The target is chemotaxis protein CheA.

Target sequence: MRFSEWEKDIFREASNIAISHGITSLSQMLGEPIEMEVPEVYMIKRAEFLKTLAENGISKSFVVMFNITEGLNGLAILQFPQKSATALAAVLMGMDPSQIEELDEMGKSAIMEVGNILISVYTDILSTLIGESVSLTPPIPASTLYDVEKELASGDLKDIENVVMFKNKFKKTELGIESYFYLVPTQASLEKIISRLEKEVKEG

Starting nanobody, numbered sequentially rather than by an antibody scheme: EVQLVESGGGLVQAGGSLGLSCSASGLNLGLYKNGWYRQAPGKQREFVARISPRGRITYADTVKGRFTISRDNAKNTVYLQMNSLKPEDTAVYYCSSRFFRAEAYWGQGTLVTVSS

Computed backbone of the complex, before any changes:
């Protein structure tokens, strides 16, 4: 399953709306006018999702997981790849990125503050598209691919084939900070998203 | 900044025709439900016509057969062609655009007066 160009345009527009709500807080936190670029959105298979997670350096990056408890069901995952996590932590702590080889607890805490803003953007995108509030549990950190696979093995997620991936870049950072947000929906939740997209397109 | 601007309003004799335009900036009209509403003095705003992203059209019963909504995505503009106008069509006509269930955007309105 892949998104059509029309569906991608819908996600881009939803992202523009949601980002306008979050950008002020991010600028205040980073101390500069900064813009989150409109994310690129992909439907990817389970195998490609796990490969992307691993290639982005899960053990040396920032990864948190959330269970989705309202509007949709499934798992949400926020990842800053290793270079992005290091760069972001350095900015937030007033350090040179070359001075950070691994994230300590202070660096992880600082990154999570930015992460909370991004989560609000992504839940706003989803809420707009399905017409219902989307709620997440508190974050569950992941240090290894096993931590992610353990969550995927539970209940309704073990047979999922499709993952929605949002890839985003931050403007005005010379450091090339990127983030990935993965939605691993149950089959029912995926069908709900697609059905709502089709309904809004067909009904006047 | 999102902006919808109506134009084409004016005075017209009963039985005549008038074309309205709504130009949009700051959004891609092709992704929105685009509509025309009208409000006569002392009355509530009422639905006139709507076109969906895929081009499905709905009209209010009072205008069917006389009004035609259309959209030009390349010009980011929605049109309302009004034919066989009646004094009852006198109103301020508003353009509206809505993305899914988000709050709708509205234009400032353009006055249409149909004289006897």
């Amino acid at each position: 399953m892949r998104f059509s160009e029309w569906e991608k345009d819908i996600f881009r527009e939803a992202s523009n709306i949601a980002i306008s709500h979050g950008i002020t807080s991010l600028s205040q936190m980073l101390g500069e006018p900064i813009e989150m670029e409109v994310p690129e959105v992909y439907m990817i298979k389970r195998a490609e999702f796990l490969k992307t997670l691993a290639e982005n350096g899960i053990s040396k990056s920032f990864v948190v997981m959330f269970n989705i408890t309202e509007g949709l069901n499934g798992l949400a995952i926020l990842q800053f790849p290793q270079k992005s996590a290091t760069a972001l932590a350095a900015v937030l702590m007033g350090m040179d990125p070359s001075q950070i080889e691994e994230l300590d607890e202070m660096g992880k805490s600082a990154i999570m503050e930015v992460g909370n803003i991004l989560i609000s953007v992504y839940t706003d995108i989803l809420s707009t598209l399905i017409g219902e509030s989307v709620s997440l549990t508190p974050p569950i950190p992941a240090s290894t691919l096993y931590d992610v696979e353990k969550e995927l093995a539970s209940g309704d997620l073990k047979d999922i084939e499709n993952v929605v991936m949002f890839k985003n870049k931050f403007k005005k950072t010379e450091l090339g900070i990127e983030s990935y947000f993965y939605l691993v929906p149950t089959q029912a939740s995926l069908e709900k998203i697609i059905s709502r997209l089709e309904k809004e397109v067909k009904e006047g | 900044e999102v902006q919808l601007v109506e134009s084409g309003g004016g005075l017209v004799q009963a039985g005549g025709s008038l074309g309205l335009s709504c130009s949009a900036s700051g959004l891609n009209l092709g992704l929105y439900k685009n509509g025309w509403y009208r409000q006569a003095p002392g009355k509530q705003r009422e639905f006139v016509a709507r076109i969906s992203p895929r081009g499905r059209i709905t009209y209010a019963d009072t205008v069917k057969g006389r009004f035609t909504i259309s959209r030009d995505n390349a010009k980011n503009t929605v049109y309302l062609q009004m034919n066989s106008l009646k004094p009852e069509d006198t109103a301020v006509y508003y353009c509206s655009s809505r993305f899914f269930r988000a709050e709708a955007y509205w234009g400032q309105g353009t006055l249409v007066t149909v004289s006897s």

All structures and binding effects here are computed estimates that would need confirming at the bench.

## Trial 1: F99R+R101Q

In the F99R+R101Q variant, predicted recognition of the target was poorer than in the parent, the starting design. The binder's CDR3 residue Phe99 had rested against target Ile10, Glu13, Ala14, Ile17, Thr128 and Leu129, while Arg101 formed a salt bridge with target Glu200. The variant could not be placed reliably, plausibly because arginine brought a charge into that mostly greasy patch.

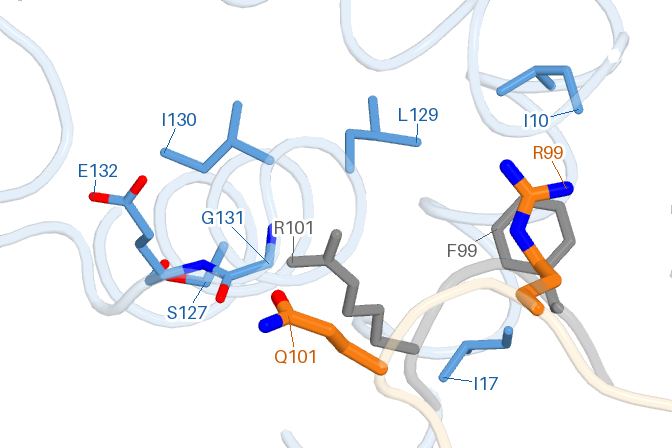
F99R+R101Q overlaid on the parent's pose near target Ile10, Ile17 and Leu129, with old side chains gray, new ones orange and target residues blue. Only one of the repeated predictions is pictured each time, with dashes for its possible hydrogen bonds; a bond that most other predictions lack is treated as absent in the text.

## Trial 2: S52E+F99I+R101I

Variant S52E+F99I+R101I behaved as a compromised binder in the prediction, with no dependable pose. Ser52 in CDR2 had hydrogen-bonded to the backbone of target Val201, a job that suits a small hydroxyl better than a carboxylate. Isoleucine kept position 99 hydrophobic but lacked the ring's reach. Either could have hurt.

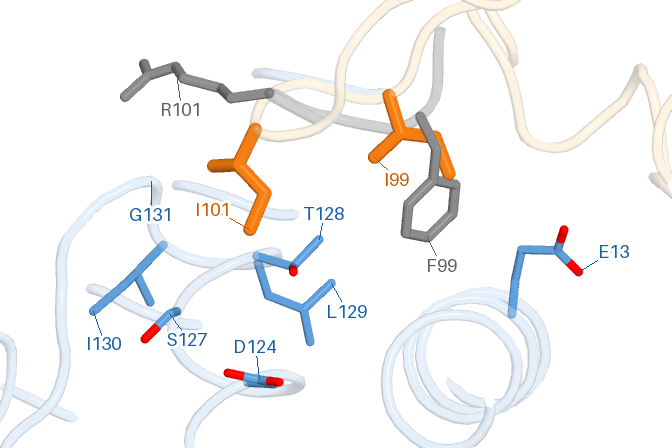
F99I and R101I overlaid on the parent's pose near target Glu13, Thr128 and Leu129.

## Trial 3: L27M+F99Y

Set against the parent, L27M+F99Y showed inferior predicted binding and an uncertain placement. Leu27 in CDR1 had only grazed target Glu13, so I would suspect Tyr99, whose hydroxyl may have found no partner among the nonpolar side chains.

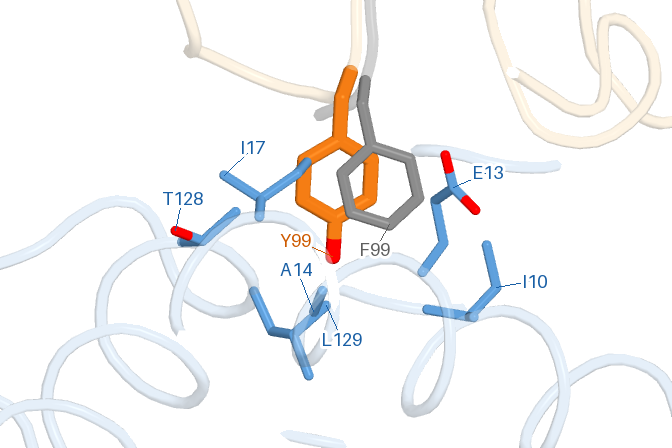
F99Y overlaid on the parent's pose beside target Ile10, Ala14, Ile17 and Leu129.

## Trial 4: S52E+R54F+F100R

Introducing S52E+R54F+F100R decreased predicted affinity and left no trustworthy pose. Binder Ser52 and Arg54 had both contacted target Val201, and Phe100 had nestled against Ile10, Leu129, Leu197 and Glu200. Arginine probably suited that largely hydrophobic site poorly, though it was not tested alone.

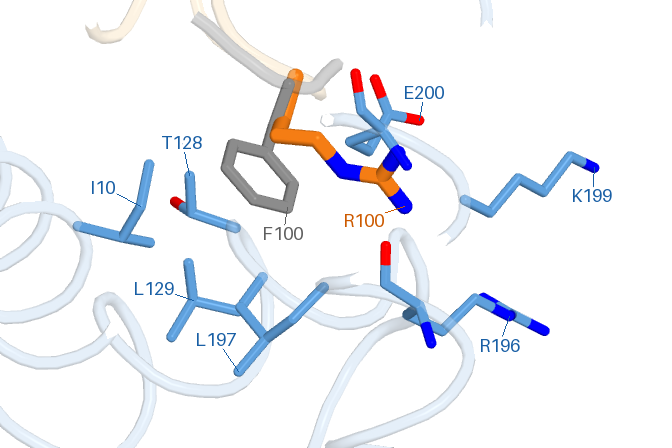
F100R overlaid on the parent's pose near target Ile10, Leu129, Leu197 and Glu200.

## Trial 5: L31F+F99L+F100L

Computed binding placed L31F+F99L+F100L below the parent, without a settled pose. Leu31 in CDR1 had lain against target Asp9, Ile10 and Glu13. It grew while both CDR3 rings shrank, yet all three positions stayed hydrophobic, suggesting that shape mattered as well as greasiness.

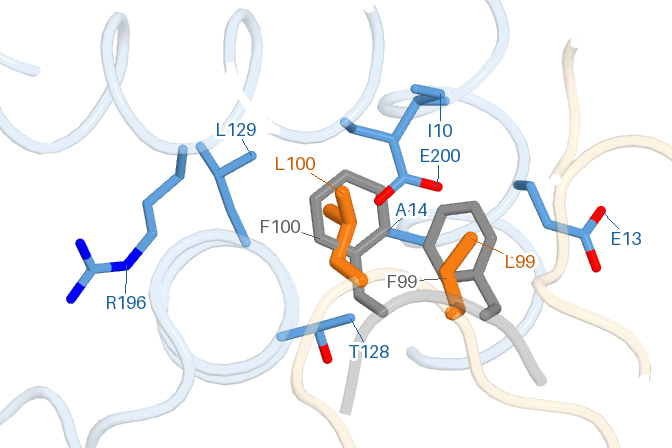
F99L and F100L with target Ile10, Ala14, Leu129 and Glu200.

## Trial 6: L31A+R54K

With L31A+R54K, predicted recognition was poorer than in the parent, and docking was inconclusive. Lysine preserved a long, positive side chain where Arg54 had met target Val201. Alanine removed most of Leu31's surface for contacting the target's Asp9–Glu13 helical stretch, making it the likelier cause.

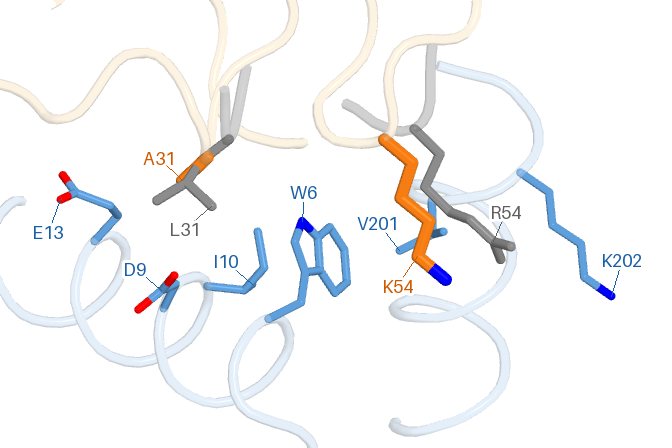
L31A+R54K with target Trp6, Asp9, Ile10, Glu13 and Val201.

## Trial 7: L27Q+G30R+P53G

Variant L27Q+G30R+P53G was modelled as a compromised binder with no reliable orientation. Binder Leu27 and Gly30 had made little or no contact, whereas Pro53 had leaned on target Val201. Glycine removed that ring and may have loosened CDR2.

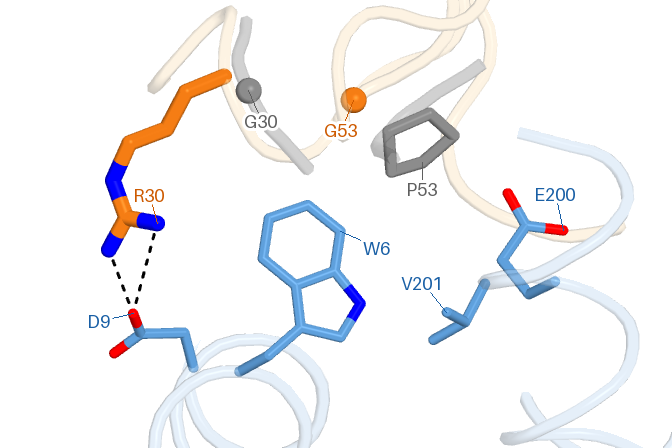
P53G and G30R with target Trp6, Asp9, Glu200 and Val201.

## Trial 8: S52D+F99W

Compared with the parent, S52D+F99W had inferior predicted binding and no convincing pose. Aspartate could not donate a hydrogen bond to the target's Val201 backbone as serine could, and tryptophan may have been too bulky for Phe99's site.

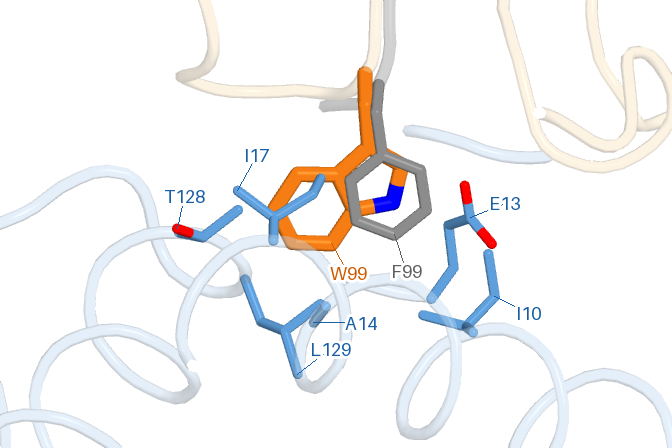
F99W overlaid on the parent's pose beside target Ile10, Ala14, Ile17 and Leu129.

## Trial 9: K33F+F99L+R101Y

Introducing K33F+F99L+R101Y lowered predicted affinity, and the placement was again unresolved. Lys33 in CDR1 and Arg101 had both formed salt bridges with target Glu200. Losing both while shrinking Phe99 may have been too much, so the starting design remained the parent.

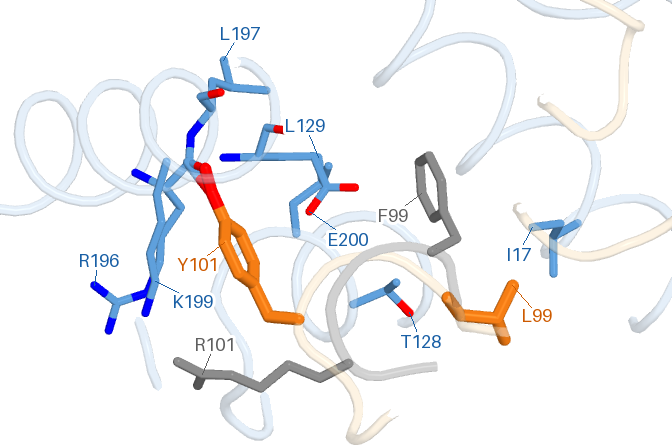
R101Y and F99L with target Ile17, Leu129, Arg196 and Glu200.

## Trial 10: I57T+R101F

The prediction placed I57T+R101F far above the parent. Arg101 had paired with target Glu200, but also sat near the like charges of Arg196 and Lys199. Phe101 instead packed against target Thr128, Leu129, Ile130, Gly131 and Glu200, and made a backbone-to-backbone hydrogen bond with Thr128. Elsewhere, binder Arg54 gained a backbone bond to Val201 and Phe100 reached Thr128.

Position 57 in CDR2 made no steady contact before or after. Better packing and less repulsion at 101 were therefore the likely explanation, although the swaps were never separated. Both were carried forward.

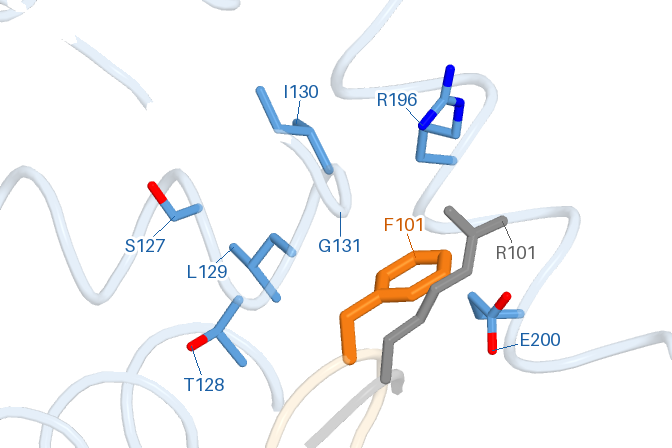
R101F with target Thr128, Leu129, Ile130, Gly131, Arg196 and Glu200.

## Trial 11: K33R+R54K+R56G

In the K33R+R54K+R56G variant, predicted recognition improved over the parent. Arg33 kept the salt bridge to target Glu200 and the hydrogen bond to Glu203's backbone. Lys54 retained its contacts with Val201 and Lys202 and added packing against Trp6, whose ring suits lysine's hydrocarbon stem.

Position 56 remained peripheral, but binder Thr58 gained a hydrogen bond to the backbone of target Gly204, perhaps because glycine let CDR2 settle differently. All three swaps entered the parent.

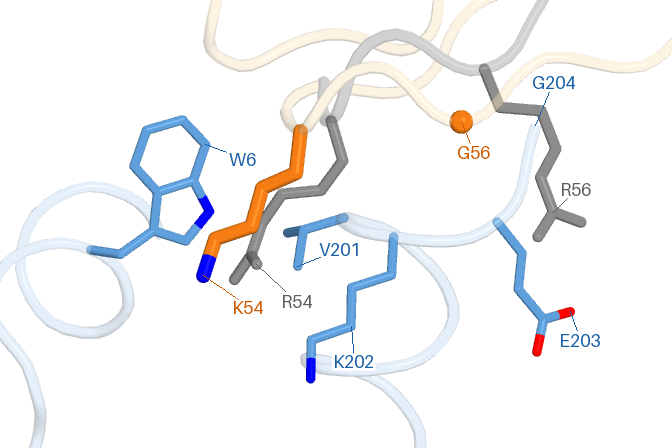
R54K and R56G with target Trp6, Val201, Lys202 and Gly204.

## Trial 12: L31Y+K54A+G56Q

Variant L31Y+K54A+G56Q was predicted to be a compromised binder. Tyr31 gained a hydrogen bond to target Asp9 but lost Leu31's contact with Glu13. Ala54 still held Val201 but no longer reached Trp6 or Lys202, while Gln56 lay against Lys202 and Glu203. The new contacts apparently did not repay the lost packing.

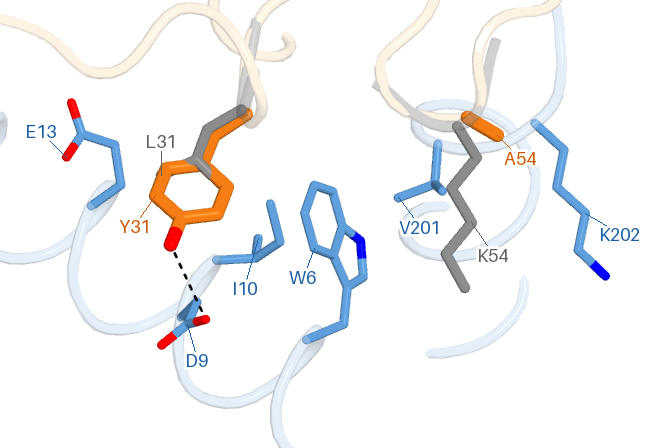
L31Y and K54A with target Trp6, Asp9, Glu13, Val201 and Lys202.

## Trial 13: T57Q+F99R

Against the parent, predicted binding of T57Q+F99R was far inferior, with no credible pose. Binder Thr57 had merely brushed target Gly204, so the likelier problem was again a charge replacing Phe99 beside target Ile10, Ile17 and Leu129.

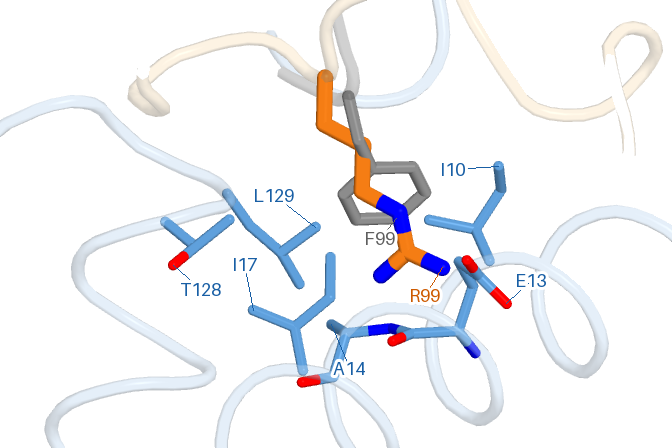
F99R overlaid on the parent's pose beside target Ile10, Ala14, Ile17 and Leu129.

## Trial 14: G30K+N34M

Introducing G30K+N34M increased predicted affinity. Gly30 had only skimmed target Trp6, whereas Lys30 reached Asp9 and formed a salt bridge. Position 34 made no steady contact either way, so the new charge pair was the more plausible contributor. Binder Arg33 also traded packing on Glu200 for a hydrogen bond to its backbone, and Lys54 lost its packing on Lys202. This variant became the parent.

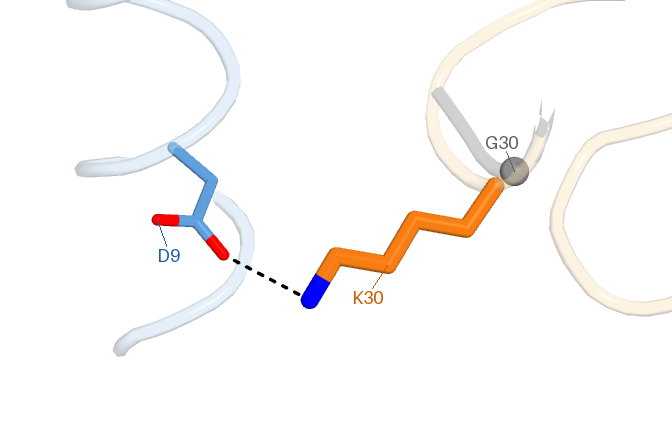
G30K with target Asp9.

## Trial 15: P53D+F101H

Modelling placed P53D+F101H below the parent. Asp53 kept contact with target Trp6 but lost Val201. His101 kept the backbone bond to Thr128 but lost Ile130 and Arg196. Binder Arg33 also lost its Glu200 salt bridge and two hydrogen bonds to the target backbone. Despite some new CDR1 contacts, polar residues seemed to fit these packing sites less well.

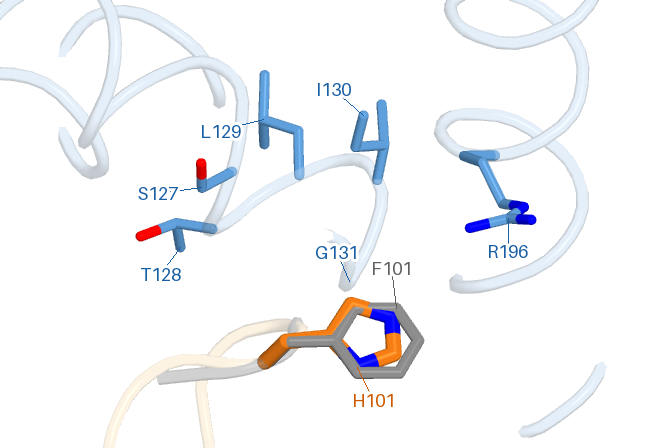
F101H with target Thr128, Ile130, Gly131 and Arg196.

## Trial 16: N28T+T58K

With N28T+T58K, predicted recognition was about equal to the parent's. Binder position 28 made no steady contact before or after. Lys58 still touched target Gly204 but lost threonine's hydrogen bond, while Lys54 regained contact with Lys202. These changes may have offset each other, and neither swap was kept.

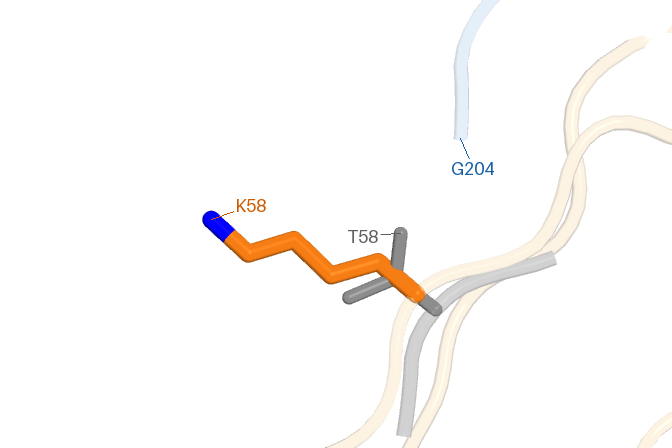
T58K with target Gly204.

## What the predictions favor

The best design came from trial 14 and carried G30K+K33R+N34M+R54K+R56G+I57T+R101F. It had a confidently modelled interface and was predicted to bind far better than the start.

Final sequence: EVQLVESGGGLVQAGGSLGLSCSASGLNLKLYRMGWYRQAPGKQREFVARISPKGGTTYADTVKGRFTISRDNAKNTVYLQMNSLKPEDTAVYYCSSRFFFAEAYWGQGTLVTVSS

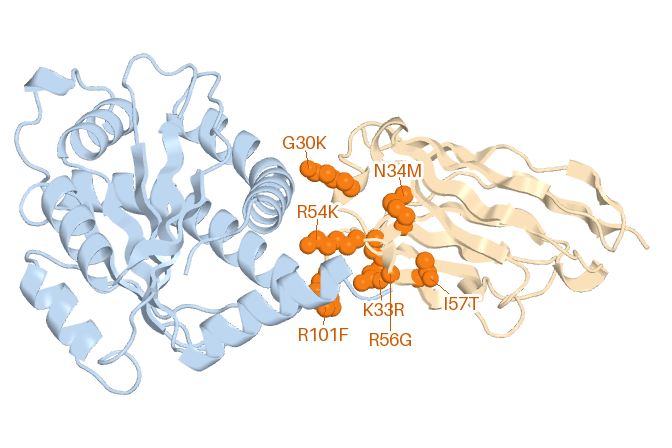
The whole final complex, with the target pale blue, the binder pale orange and side chains that differ from the start as orange spheres.

The predictions favored three consecutive phenylalanines in CDR3. Phe99 covered target Ile10, Ala14, Ile17 and Leu129, Phe100 reached toward Leu197, and Phe101 lay along Thr128, Ile130, Gly131 and Arg196. Every variant replacing one of them fared worse, though always alongside other swaps.

Around that core, the models favored positive side chains facing acidic target residues, with Lys30 at Asp9 and Arg33 at Glu200. Binder Leu31, Pro53 and the long Lys54 supplied packing around target Trp6. Tyr32 hydrogen-bonded to target Glu13, while Arg50, Ser52 and the more replaceable Thr58 bonded to the backbone of the target's last few residues.

The predictions argued against charge or a change of shape at binder positions 99 and 100, a positive residue at 101, acids at 52 or 53, and trimming 31 or 54 to alanine.